# Side-chain replacements in a minibinder against a Lunatimonas HPt domain

The starting design is a 77-residue minibinder that rests mainly through its second helix on a largely helical target, an HPt domain-containing protein from Lunatimonas.

Target sequence: MDKPDRHEKIYDLINLEEISGGSNEFIEQMILLFLDQAENTMKGMKQALDTGNIREIRNLAHQLKPSVDNIRVEELGKTIRQVEDLAENRPNSSDLPHQVSLAMEQLAELVGQLKRDFSSLL

Starting design: SKKKKKLKQLLRLAKYMLKYPDQAEMFFIAFVKANLKDPDDQEIKQFVEKIGEYYRKGGPKELKKLIKELEKEIEKE

Predicted complex (target, then binder):
């Protein structure tokens, strides 16, 4: 695990390719929309943590979940579900800030990979 | 033909919006942006507007109607 290369993607496009029917333009627009959502989610989660806005943390996790699932990011999918569950059911747990921070780290890594892989769009 | 290819893409979009309602808006916006540069056939604009109505009204019944209309139109091509 200490020798990753650019072929160790944490996402895949199998679902988007099926939905697109082979349209690269559609896939590219989906990626651009996801990048915008991801940036807004990272900013929103940081602000919500800083202000103790647990409802917003839960809402952001809930909204991101289907987007992460669509590009099959398994570990982030697990983390975002834990964030949603903790925010809903155990909002005072010390695990919630830790899981939100982990989700933001995982999302930043995903954004970095997508920006590199789709750099011609940016 | 280009019209037939576009209609098939619209049909696929509509079917996946029905199957994955949590992603339907994102699929729709991505489709519009992917096709924004193309001078539109008036029929394509009509179908895009109908897809938008599904999003606003949230009715799978409307989307199923649109699917049948698209299938009919594709047969004519």
């Amino acid at each position: 695990m200490d020798k990753p290369d650019r072929h160790e993607k944490i996402y895949d496009l199998i679902n988007l390719e099926e939905i697109s029917g082979g349209s690269n333009e559609f896939i590219e627009q989906m990626i651009l929309l996801f990048l915008d959502q991801a940036e807004n989610t990272m900013k929103g989660m940081k602000q919500a943590l800083d202000t103790g806005n647990i409802r917003e943390i839960r809402n952001l996790a809930h909204q991101l979940k289907p987007s992460v699932d669509n590009i099959r990011v398994e570990e982030l999918g697990k983390t975002i579900r834990q964030v949603e569950d903790l925010a809903e059911n155990r909002p005072n747990s010390s695990d919630l800030p830790h899981q939100v921070s982990l989700a933001m780290e995982q999302l930043a890594e995903l954004v970095g990979q997508l920006k590199r892989d789709f750099s011609s769009l940016l | 033909s280009k019209k037939k290819k576009k209609l098939k893409q619209l049909l696929r979009l509509a079917k996946y919006m029905l199957k994955y309602p949590d992603q339907a808006e994102m699929f729709f916006i991505a489709f519009v942006k992917a096709n924004l540069k193309d001078p539109d056939d008036q029929e394509i604009k009509q179908f895009v507007e109908k897809i938008g109505e599904y999003y606003r009204k949230g009715g799978p019944k409307e989307l199923k109607k649109l699917i049948k209309e698209l299938e009919k139109e594709i047969e004519k091509e």

In helix 2 of the binder, M26, F27, I29, A30 and F31 cover a hydrophobic patch formed by the target's I19, F26, M30, L33 and F34. At one end, binder Q23 meets target P66 and hydrogen-bonds to S67 and N70; at the other, binder K33 lies against target Q29, and binder A34 against target E25 and F26. From helix 1, R12 and Y16 touch target I19, and R12 hydrogen-bonds to the backbone of target E18.

All structures and effects described here come from computation, and none was measured experimentally. Each mutant is made from, and compared with, the best design so far.

## D22→Y

The sequence containing D22→Y is predicted to bind more loosely. In helix 2, the aspartate only grazes target P66, whereas tyrosine reaches target H62. Binder Q23 meanwhile trades its hydrogen bond to target N70 for one to the backbone of P66, so the larger ring may disturb its neighbour. D22 stays.

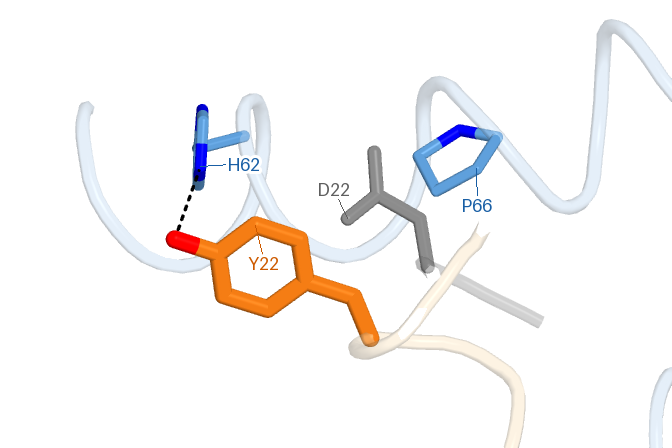
D22→Y beside target H62 and P66, with the old side chain in gray, the new one in orange and target residues in blue. These views use one predicted model apiece and draw its polar contacts as dashes; a bond that most other predictions lack is treated as absent in the text.

## R12→E + M26→L

R12→E + M26→L is a large predicted setback, and the mutant cannot be placed reliably on the target. Glutamate reverses the charge of the arginine that bonds to target E18, itself acidic. Leucine puts a branched chain where flexible methionine fits among target M30, L33 and F34. Either could be responsible, and neither is kept.

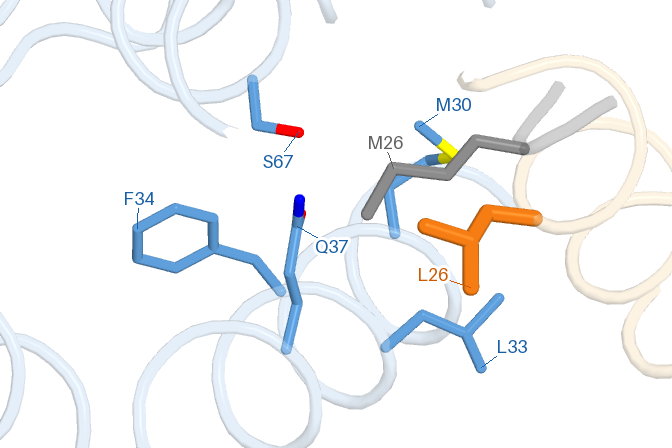
M26→L with target M30, L33, F34, Q37 and S67.

## F27→M + K33→V

With F27→M + K33→V, predicted binding deteriorates sharply and no dependable complex emerges. The pair removes the ring that spans target I19, M30 and N70 and shortens the chain lying along target Q29. Valine is also a poor helix former. The effects cannot be separated, and both replacements are dropped.

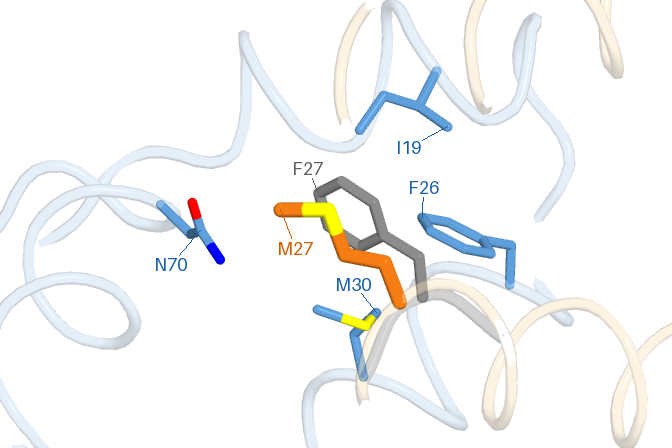
F27→M with target I19, F26, M30 and N70.

## Y16→N

Y16→N is computed to enhance affinity. Tyrosine simply leans on target I19; asparagine preserves that contact and adds a hydrogen bond to the I19 backbone. Binder Y20, in the loop after helix 1, now reaches I19 too. A small amide appears to suit this spot by pairing with exposed backbone while leaving room for a neighbour. This mutant becomes the best design so far.

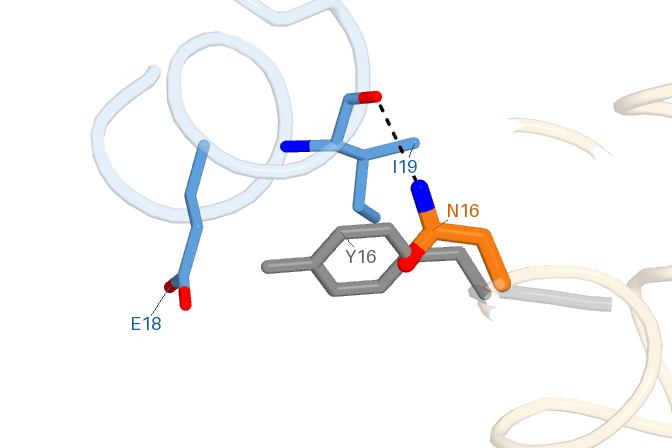
Y16→N with target E18 and I19.

## N16→Y + M26→F

The sequence containing N16→Y + M26→F is expected to bind far more loosely, and its position on the target is uncertain. Restoring tyrosine gives up the bond to target I19, but it also makes this mutant the starting design with only M26→F added. Since that design does dock, the rigid ring probably fits poorly where methionine meets target M30, L33 and F34. The pair is discarded.

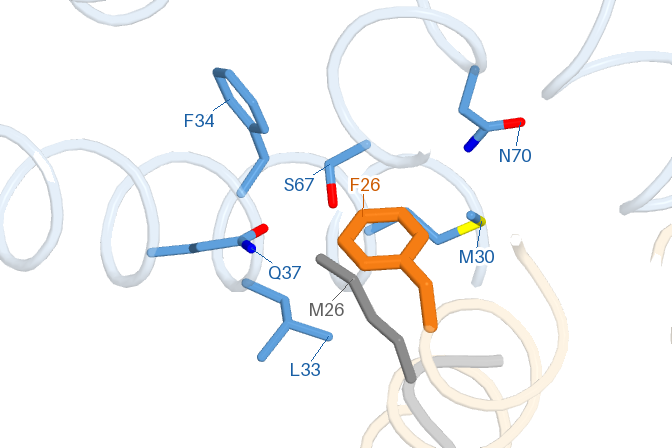
M26→F with target M30, L33, F34, Q37, S67 and N70.

## Q23→M + K33→R

Q23→M + K33→R is a predicted improvement. Glutamine touches target P66 and hydrogen-bonds to S67; methionine forgoes that bond and lies across P66, S67 and N70. Arginine rests on target Q29 as lysine did, while binder M26 loses touch with target F34. Broader nonpolar coverage at position 23 is a plausible explanation, although arginine may contribute. Both replacements are carried forward.

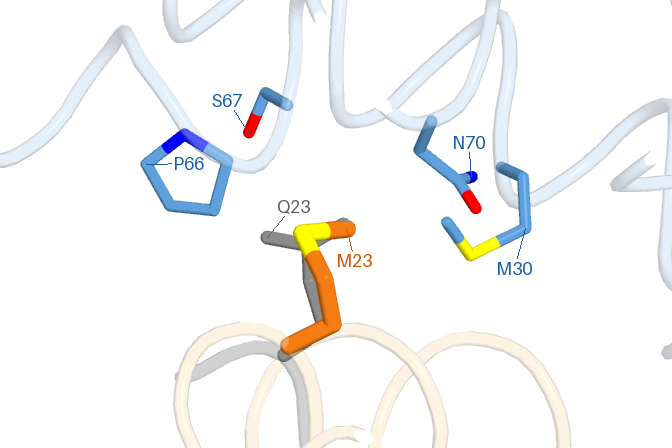
Q23→M with target M30, P66, S67 and N70.

## N35→H

With N35→H, predicted binding is essentially unchanged. This helix 2 asparagine has no lasting contact with the target, and histidine merely brushes target S23, apparently too peripheral an encounter to matter. N35 is retained.

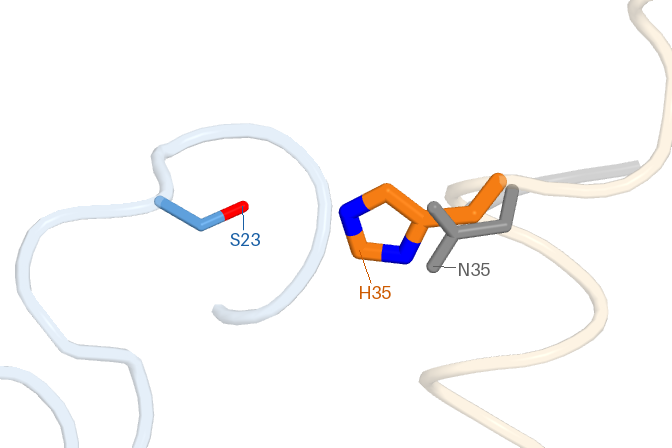
N35→H beside target S23.

## N16→I + M26→A

N16→I + M26→A greatly reduces computed affinity and leaves no trustworthy binding arrangement. The isoleucine side chain cannot hydrogen-bond to the backbone of target I19, and alanine is probably too short to cover target M30 and L33. Both losses may count, and neither replacement is adopted.

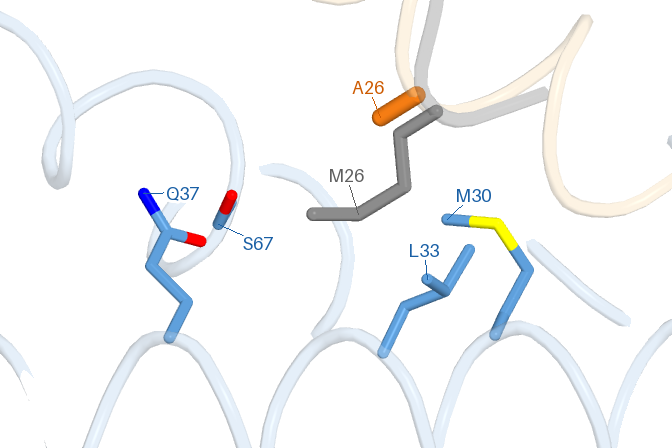
M26→A with target M30, L33, Q37 and S67.

## K6→Q + F31→H

The sequence containing K6→Q + F31→H is predicted to bind more tightly. Position 6, in helix 1, has no regular target contact as lysine or glutamine. Histidine 31 sits against target F26 just as phenylalanine did, with a smaller, more polar ring. The contacts therefore explain neither the gain nor which replacement produces it. Both enter the best design so far.

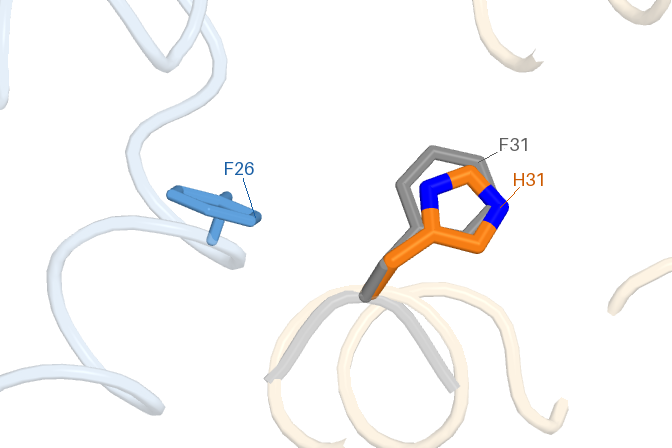
F31→H against target F26.

## D22→L + R33→G

D22→L + R33→G is a major setback in prediction, with no credible placement of the binder. Leucine replaces the charged residue now resting on target P66. Glycine removes the side chain along target Q29 and may also loosen helix 2, which carries most of the interface. Their shares are unknown, and D22 and R33 remain.

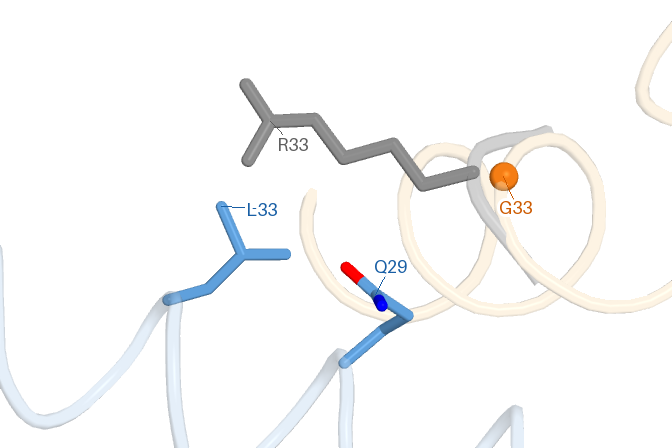
R33→G, laid onto the earlier design's pose, with target Q29 and L33.

## L13→I

With L13→I, modelled binding deteriorates. The helix 1 leucine makes no consistent target contact, whereas isoleucine touches target F26. The added contact does not explain a loss; possibly branching close to the backbone strains the helix or the binder's own packing. L13 stays.

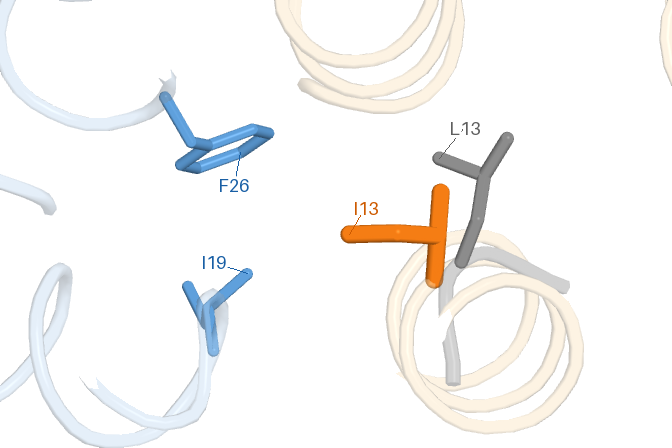
L13→I near target I19 and F26.

## L13→I + H31→F

L13→I + H31→F lowers predicted affinity. Isoleucine reaches target I19 and F26, phenylalanine takes over histidine's contact with that same F26, and binder N16 loses its bond to the I19 backbone. Because L13→I is unfavorable alone, this says little about the better ring at position 31. Neither replacement is kept.

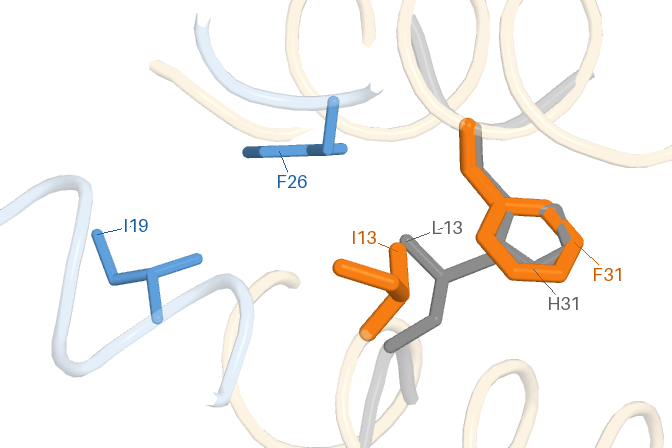
H31→F and L13→I with target I19 and F26.

## A30→D

The sequence containing A30→D is expected to bind much more loosely and settles into no convincing complex. Alanine occupies the middle of the helix 2 face, enclosed by target F26, Q29 and M30. Aspartate would force extra bulk and a charge into this close, mostly nonpolar space, which probably accounts for the result. A30 is preserved.

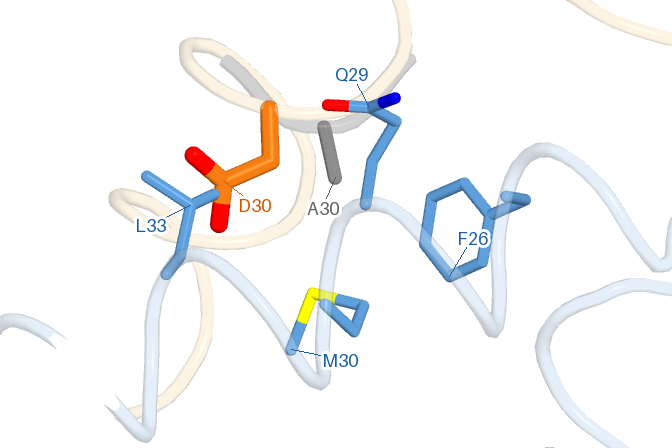
A30→D, laid onto the earlier design's pose, with target F26, Q29, M30 and L33.

## L13→I + F28→Y

L13→I + F28→Y is a severe predicted setback. Isoleucine again meets target F26, and the bond from binder N16 to target I19 is lost. Position 28, in helix 2, has no stable target contact with either ring. The decline exceeds that of L13→I alone, suggesting that the added hydroxyl does further harm, perhaps within the binder's fold. The mutant is set aside.

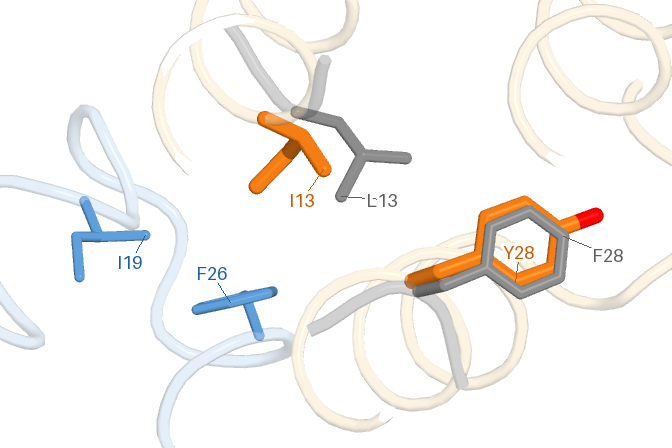
L13→I and F28→Y with target I19 and F26.

## R12→H + M23→N

With R12→H + M23→N, computed binding deteriorates markedly. Arginine bonds to the backbone of target E18 and touches G21; histidine instead contacts target I19 and G21 and bonds to their backbones. Asparagine bonds to the backbone of target P66 but gives up methionine's coverage of P66, S67 and N70. The new hydrogen bonds apparently do not repay what the longer chains supply, though neither replacement is tested alone. Both are dropped.

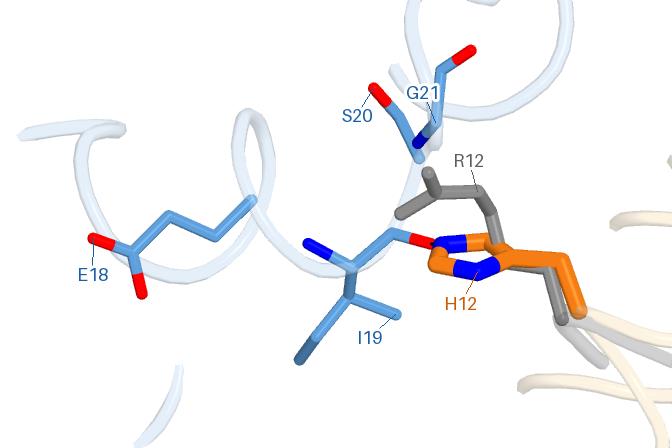
R12→H with target E18, I19, S20 and G21.

## N16→S + F27→L

N16→S + F27→L is predicted to reduce affinity. Serine still touches target I19 but lacks the backbone hydrogen bond. Leucine meets target I19, F26 and M30, as phenylalanine does, with less surface to offer. The missing bond, a looser fit or both could explain the decline. N16 and F27 stay.

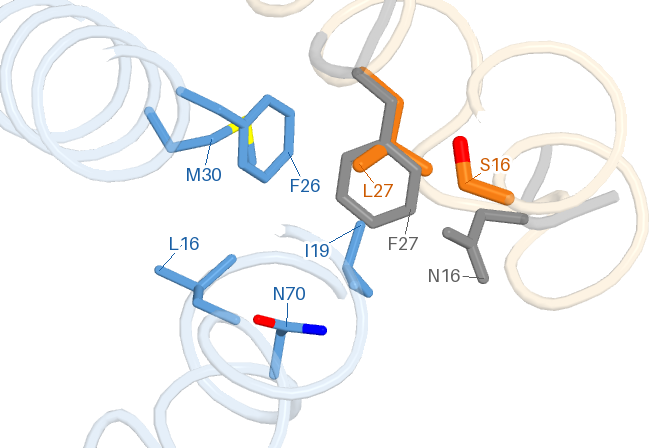
F27→L and N16→S with target L16, I19, F26, M30 and N70.

## N16→V + M23→F

The sequence containing N16→V + M23→F is modelled as binding far more loosely, with no well-defined position on the target. Valine has no polar group for the backbone of target I19, and phenylalanine may be too rigid to follow methionine across target P66, S67 and N70. The cause remains unresolved, and the pair is not retained.

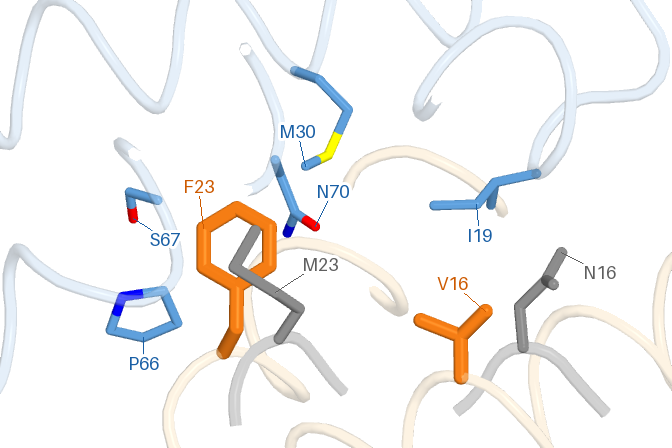
M23→F and N16→V with target I19, M30, P66, S67 and N70.

## N35→H

N35→H, now in the design carrying Q6 and H31, is a neutral change in prediction. Asparagine again has no persistent target contact, while histidine here hydrogen-bonds to target S23. Such a bond at the rim may gain little over bonding to water, and N35 stays.

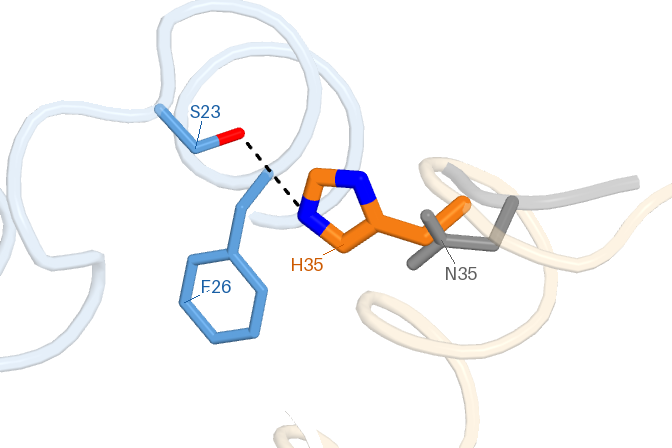
N35→H with target S23 and F26.

## The final design and what the target favors

The best design overall carries K6→Q + Y16→N + Q23→M + F31→H + K33→R. It is predicted to bind far better than the starting design, with a confidently modelled interface.

Final design: SKKKKQLKQLLRLAKNMLKYPDMAEMFFIAHVRANLKDPDDQEIKQFVEKIGEYYRKGGPKELKKLIKELEKEIEKE

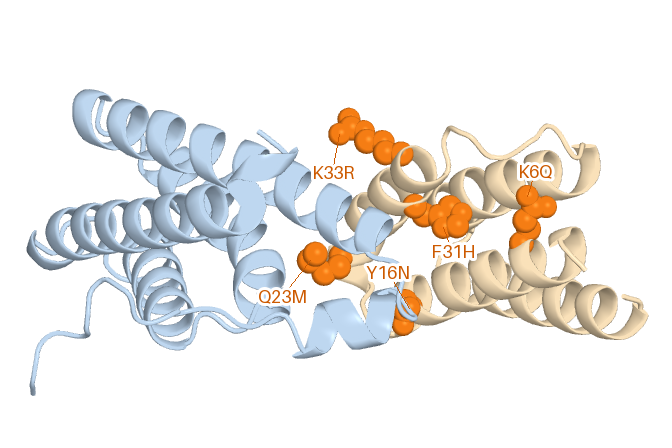
The final complex, with the target in pale blue, the binder in pale orange and side chains that differ from the start as orange spheres.

The predictions favor a binder whose helix 2 fits closely over target I19, F26, M30 and L33, with flexible methionine at position 26, phenylalanine at 27, isoleucine at 29 and a small, uncharged alanine at 30. Around this core, they favor methionine at 23 across target P66, S67 and N70, histidine at 31 against target F26, and a long basic chain at 33 along target Q29. From helix 1, asparagine at 16 and arginine at 12 bond to the backbone of target I19 and E18, respectively. The preferences at binder positions 12, 23, 27, 31 and 33 rest on paired replacements, and position 29 was never varied.

The predictions argue against aspartate at binder position 30, a bulky ring at 16, 22 or 26, isoleucine at 13 and probably tyrosine at 28. Extra contacts at the rim, as at position 35, bring no computed benefit; the modelled interface depends on a snug nonpolar centre and well-placed hydrogen bonds to the target's backbone beside it.